The target was a PadR family transcriptional regulator from Actinomycetota, possibly just one domain of it: MSLRHAALGLLSQEPGSGYDLLKRFKLSMDNVWPATQSQLYGELNKLAAAGLIKASDTGPRGRKEYAITDAGRAELNRWITSPQEDPPIRNAALLRVFLLGHLPPGQARKYLESLLSLAEEEHAHYEQIRDAYDWSDDDDSFFARAVLEQGLRWTRHEIEWATWVIERLDRRGIRRSD

The starting binder was a 65-residue minibinder: KKRKVSPELGYVLLQIQYFRANGELRIKARLMLRAVSDFLESGTEDFEDLNANFRRRVREWEASQ

This is the structural model for those sequences.
């Protein structure tokens, strides 16, 4: 996880104190990349030392106010267009499918049905979100919708794929109760 | 009446996609989607309520393992 770029992203939207940033981080990415207060302040110090953010000395009661610098914006922009730096994602889902022949056929079918049911539920929730919001052309709305579209299209693909596998499994005449 | 998109919604969607892409964490994507469903149906617009519901669902799921 890149706490560095998450902090730069939040500060690019608006400046704030370390307290403000911690609060905003809790509402943004903390469920995926939890960061302690110590870790966040440590990162802010590194960013300030690197000239990517600037700490002001004008905060009330000694509170520092952080703002992204031009160098910080340049680093954020460079990183946004550098997907080669992303760590690899490991996902065993297709390995499990490849190995389904090791299960009794009824159990393999039941597993595939659970995958289909999960994708259908997820897809319906994405549709609910799509239909609940007004998707304007401003940048926040447009790119949030792009993220949602990935979910809609991926789960639709999964539904089609799982359906195909189950239908072909049934044509083989392999069925398994339990 | 439809809701206005905010940066908080974008971050919720990003977290869901992260959980989905990491197969061992995909249950959390489902739990967050369910929390969003509750959020939309309740009429609240306070994302702290959404996060609290999500975390409660995660604790309940972990307890059932």

The site was mostly helical. The binder's first two helices lay against the target's Tyr126, Ile129 and Leu148, with Glu122 and Glu158 nearby. Its N-terminal loop ran along the target's Ala132 to Trp135, and its first and third helices converged on the target's Asn31. All structures and binding outcomes here were computed, and none was measured.

The first trial combined R3I, Q15L and R26L, and predicted binding was greatly diminished. The binder's loop kept its backbone hydrogen bonds with isoleucine at position 3. Leu15 in helix 1, however, lost glutamine's hydrogen bonds to the target's Ser28 and Asn31, and Leu26 in helix 2 gave up salt bridges to its Glu122 and Glu158. Either loss could have been costly.

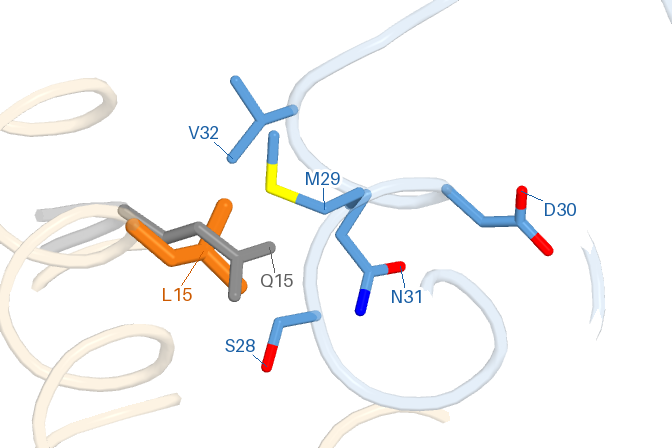
Q15L beside target Ser28, Asn31 and Val32, with the old side chain gray, the new one orange and target residues blue. Each close-up shows one of several predicted models, with close polar atoms joined by dashes; only those that persist from model to model count as bonds in the text.

The computed effect of N22L with S37L was strongly negative. The binder's Leu22, in a loop, settled against the target's Ile89, while Leu37 in helix 2 traded a hydrogen bond to target Gln128 for packing there and on His125. Binder Leu13 and Leu14 also lost contacts, so the added hydrophobic bulk may have disturbed the fit.

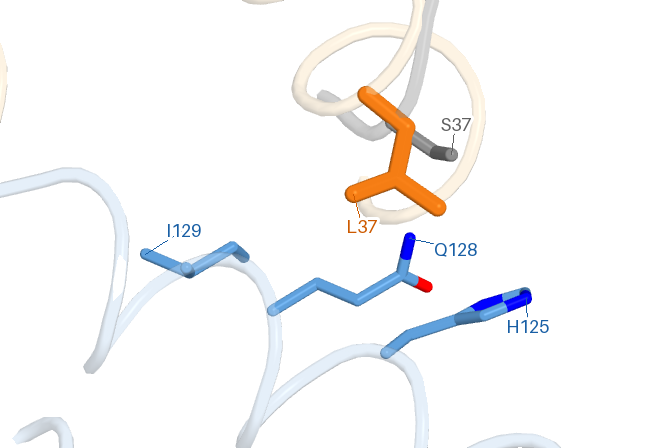
S37L near target His125, Gln128 and Ile129.

Engineered into the running best, still the starting design, L13N, R30Y and E48N were predicted to loosen binding severely. In helix 1, Leu13 had rested on the target's Ile129, Ala144 and Leu148; asparagine reached only Leu148 and put an amide in nonpolar surroundings, a plausible penalty. Binder Tyr30 gained a hydrogen bond to target Glu121, while Asn48 largely withdrew from target Leu27.

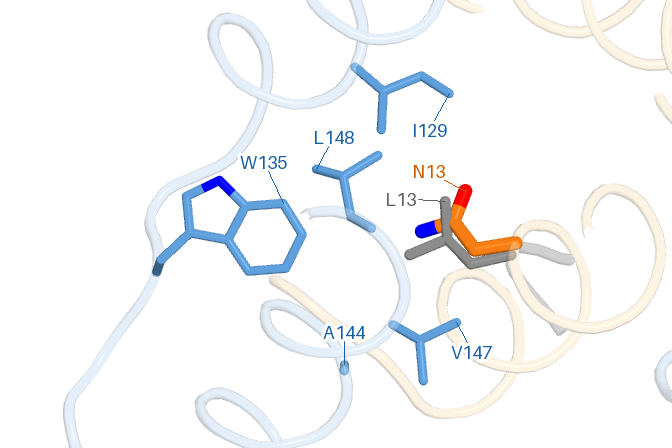
L13N among target Ile129, Ala144, Val147 and Leu148.

Under R3L and F54V, predicted affinity fell steeply. Position 3 again kept its contacts, but valine in helix 3 could not reach the target's Asn31 as phenylalanine had. Binder Gln15 and Phe19 lost packing too, suggesting that the ring helped organize this patch.

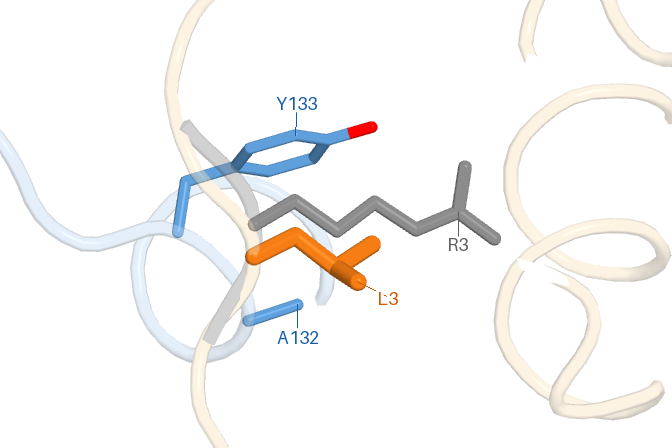
R3L alongside target Ala132 and Tyr133.

Relative to the running best, L14Y with R34I and R55D was expected to bind worse. Tyr14 in helix 1 met the target's Val32 instead of Val147. The other mutations removed the binder's salt bridges to target Glu121 and Asp30, and Asp55 now presumably faced a like charge.

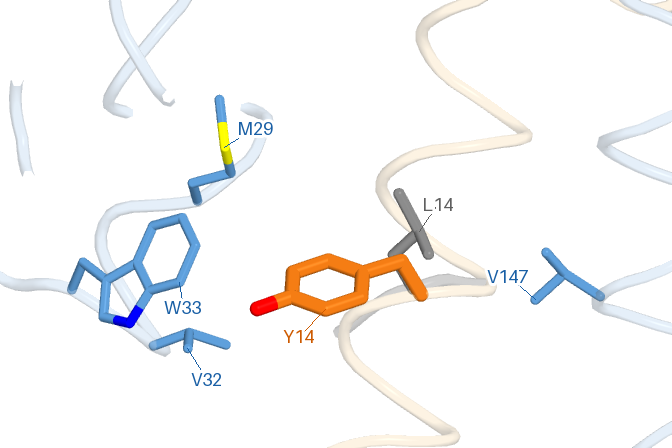
L14Y with target Met29, Val32, Trp33 and Val147.

The mutant carrying V5P and P7R was predicted to bind more avidly, and it became the running best. Pro5 kept valine's packing on the target's Tyr133, Trp135 and Ser141 and added Asp134, perhaps also stiffening the binder's loop. At the start of helix 1, proline had only grazed target Asp140; Arg7 formed a salt bridge with it and hydrogen-bonded to the backbone of target Gln13.

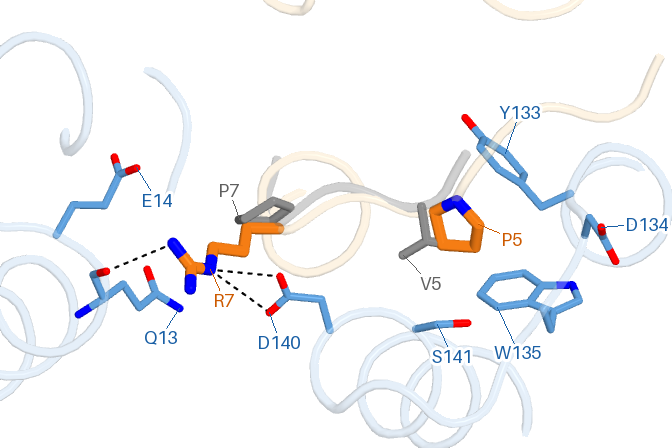
V5P and P7R near target Gln13, Tyr133, Trp135 and Asp140.

With L9I, R34A and E41D, modelled binding was diminished. Isoleucine, which branches closer to the backbone than leucine, kept helix 1 against the target's Tyr133 but lost its Trp135. In helix 2, Ala34 dropped the salt bridge to target Glu121, while Asp41 gained a hydrogen bond to target Gln128.

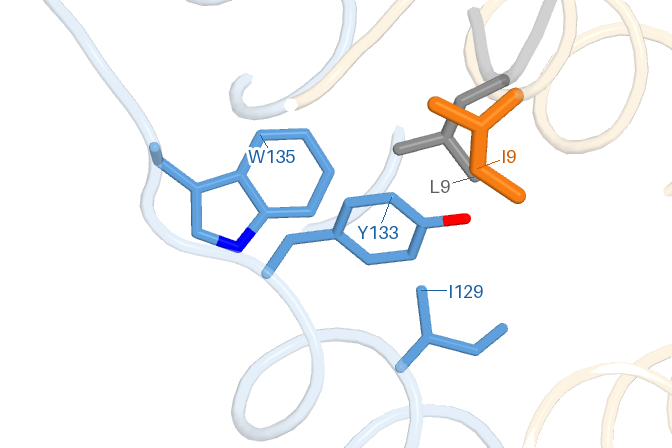
L9I beside target Tyr133 and Trp135.

The predicted effect of K2R, F19R and F54V was heavily negative. Arg2 reproduced lysine's loop contacts. Arg19 in helix 1 hydrogen-bonded to the backbone of target Asn31 but left Val32, and binder Val54 hardly reached Asn31. Removing both rings probably left that patch poorly covered.

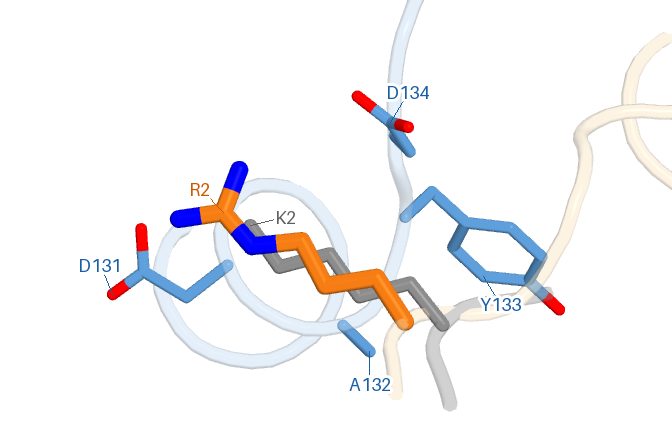
K2R along target Ala132, Tyr133 and Asp134.

Introduced together, Q17R, Y18V and R30Y tightened predicted binding and were carried forward. In helix 1, the longer Arg17 kept the hydrogen bond to the target's Tyr126 and reached its Gln150 and Gly151, while Val18 still covered target Val32 and Trp33. Tyr30 hydrogen-bonded to target Glu121 as binder Arg34 lost its salt bridge there, and binder Arg20 paired with target Glu122 and Glu158. No mutation could be credited alone.

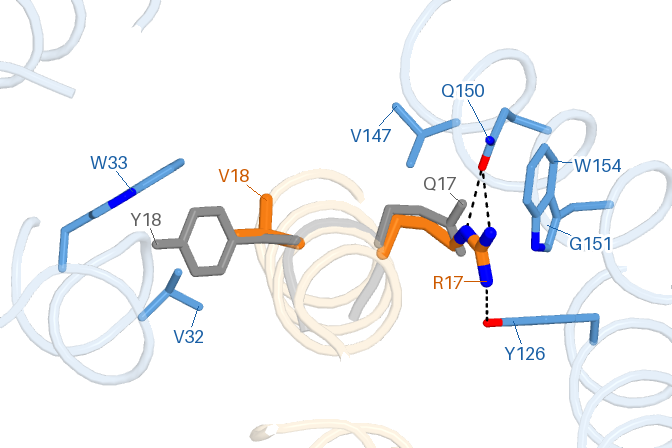
Q17R and Y18V with target Val32, Trp33, Tyr126 and Gln150.

Under L9V and F54W, computed affinity dropped sharply. Like isoleucine before it, Val9 lost the target's Trp135, and the binder's adjacent loop shed contacts. Trp54 still packed on target Asn31, so the clearer damage lay around position 9.

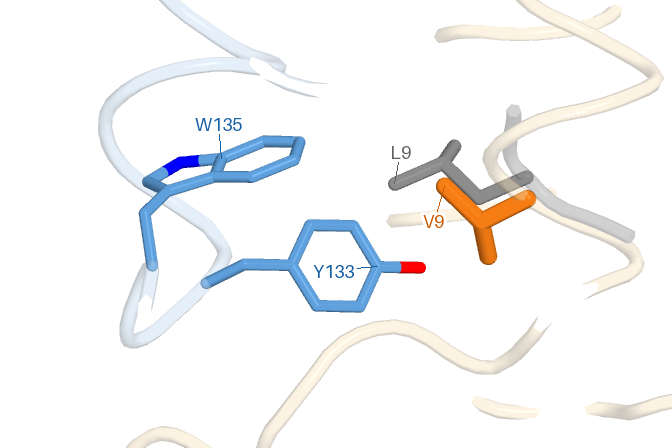
L9V beside target Tyr133 and Trp135.

Compared with the running best, P5F with L13N and L40E was expected to bind far worse. No reliable pose emerged, so the new contacts were unknown. Binder Leu13 and Leu40 had both packed on the target's Ile129, and making them polar may have undermined the hydrophobic center.

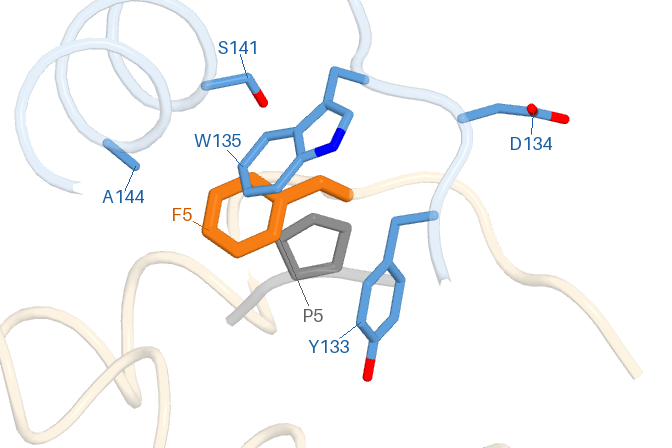
P5F with target Tyr133, Trp135 and Ser141.

The F19H and N51W mutant was predicted to bind much less avidly. The binder's His19 retained target Asn31 but lost Val32. In helix 3, Trp51 still lay on target Leu27 but lacked asparagine's hydrogen bond to Asn31, which seemed to need polar partners as well as cover.

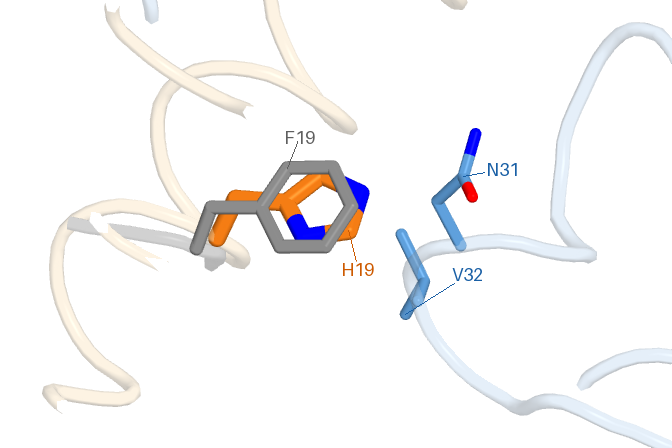
F19H beside target Asn31 and Val32.

With P5T, R7N and N51Y, predicted binding was greatly reduced. Binder Thr5 lost nearly all of proline's loop packing. Asn7 hydrogen-bonded to the target's Gln13 but had no charge to pair with its Asp140, and Tyr51, like tryptophan, forfeited the hydrogen bond to target Asn31.

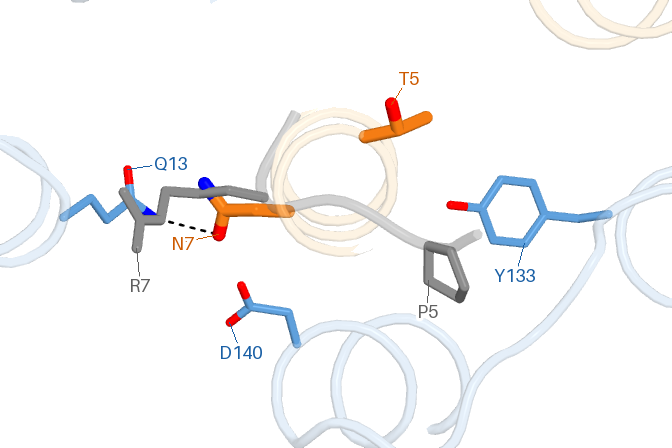
P5T and R7N near target Gln13, Tyr133 and Asp140, with the old binder laid onto the new pose.

The modelled effect of R7E and E41K was negative. Position 41 in helix 2 only brushed the target's Gln128 with either charge. Binder Glu7 hydrogen-bonded to target Gln13 but lost Asp140, making this charge reversal the likelier cause.

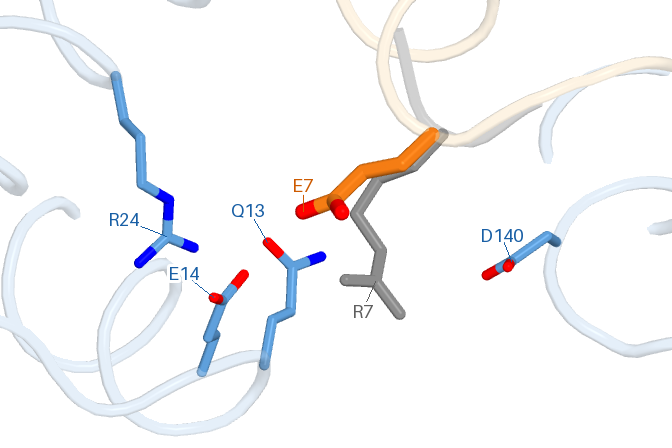
R7E near target Gln13, Glu14 and Asp140.

Built into the running best, R7W, R17W and L33I were predicted to weaken binding drastically. Binder Trp7 scarcely met the target, and Trp17 exchanged arginine's hydrogen bonds for packing on target Gln150 and Trp154. Ile33 in helix 2 shifted from target Glu122 toward Ile129. Aromatic bulk appeared a poor substitute for the arginines' polar contacts.

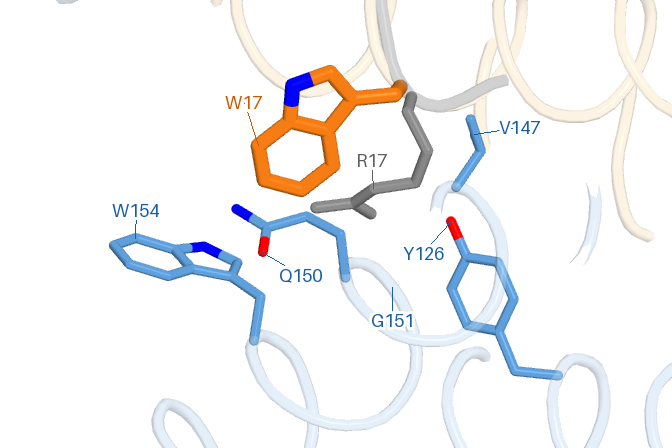
R17W among target Tyr126, Gln150 and Trp154.

Under F19L and L40P, expected affinity went down a long way. Binder Leu19 held the target's Val32 but lost its Asn31. Pro40 lost target Gln128 and Ile129 and, lacking a backbone amide hydrogen, may have distorted the end of helix 2.

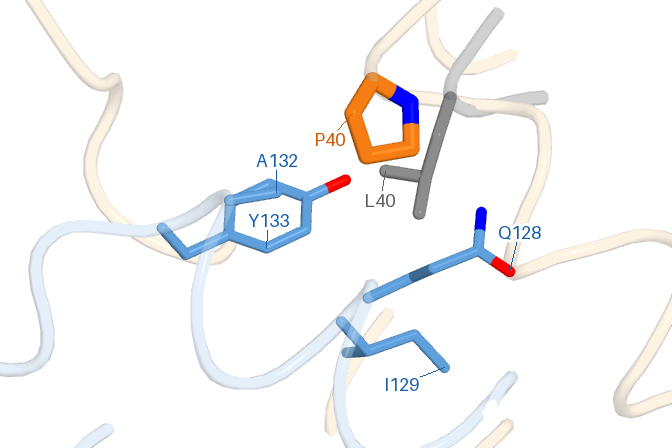
L40P near target Gln128, Ile129, Ala132 and Tyr133.

Relative to the running best, R7K with L33F and S37R was predicted to bind worse. Binder Phe33 kept leucine's contacts and added target Ile129, but Arg37 lost serine's hydrogen bond to target Gln128. Lys7, although positive, made no salt bridge with target Asp140, hinting that arginine's reach or geometry mattered.

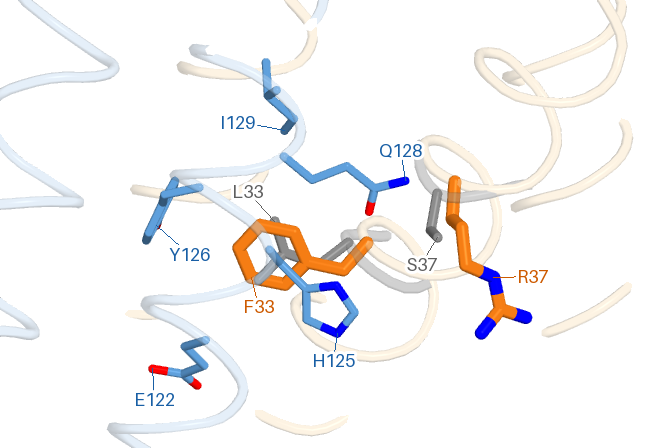
L33F and S37R against target His125, Tyr126, Gln128 and Ile129.

The best design overall carried V5P, P7R, Q17R, Y18V and R30Y, and had a confidently predicted interface: KKRKPSRELGYVLLQIRVFRANGELRIKAYLMLRAVSDFLESGTEDFEDLNANFRRRVREWEASQ

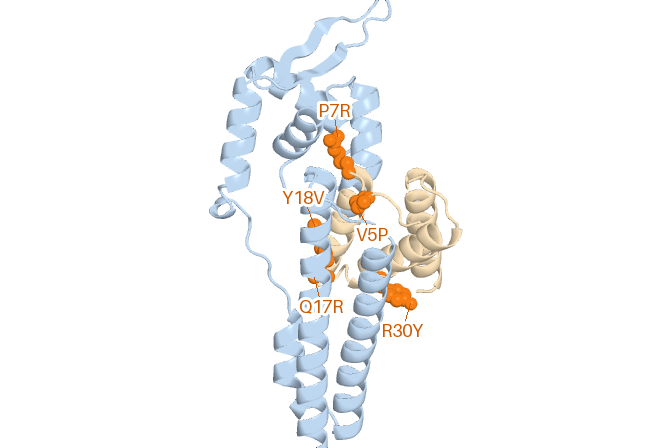
The final complex, with the target pale blue, the binder pale orange and side chains that differ from the start as orange spheres.

Since mutations always came in groups, preferences at single positions remained inferences. The predictions favored a hydrophobic center, with binder Leu13 and Leu40 around the target's Ile129 and binder Leu9 reaching its Trp135. They also favored Pro5 in a binder loop whose backbone paired with target Ala132 and Asp134.

Around that center, the models preferred arginines: binder Arg7 for target Asp140, Arg17 for target Tyr126 and Gln150, and Arg20 and Arg26 for target Glu122 and Glu158. The target's Asn31 was best served by hydrogen bonds from binder Gln15, Asn51 and Arg55, with Phe19 and Phe54 as cover, and its Gln128 by the binder's small Ser37.

The predictions argued against polar residues at binder positions 13 and 40, beta-branching at 9, proline at 40, and trading established hydrogen bonds or salt bridges for hydrophobic bulk.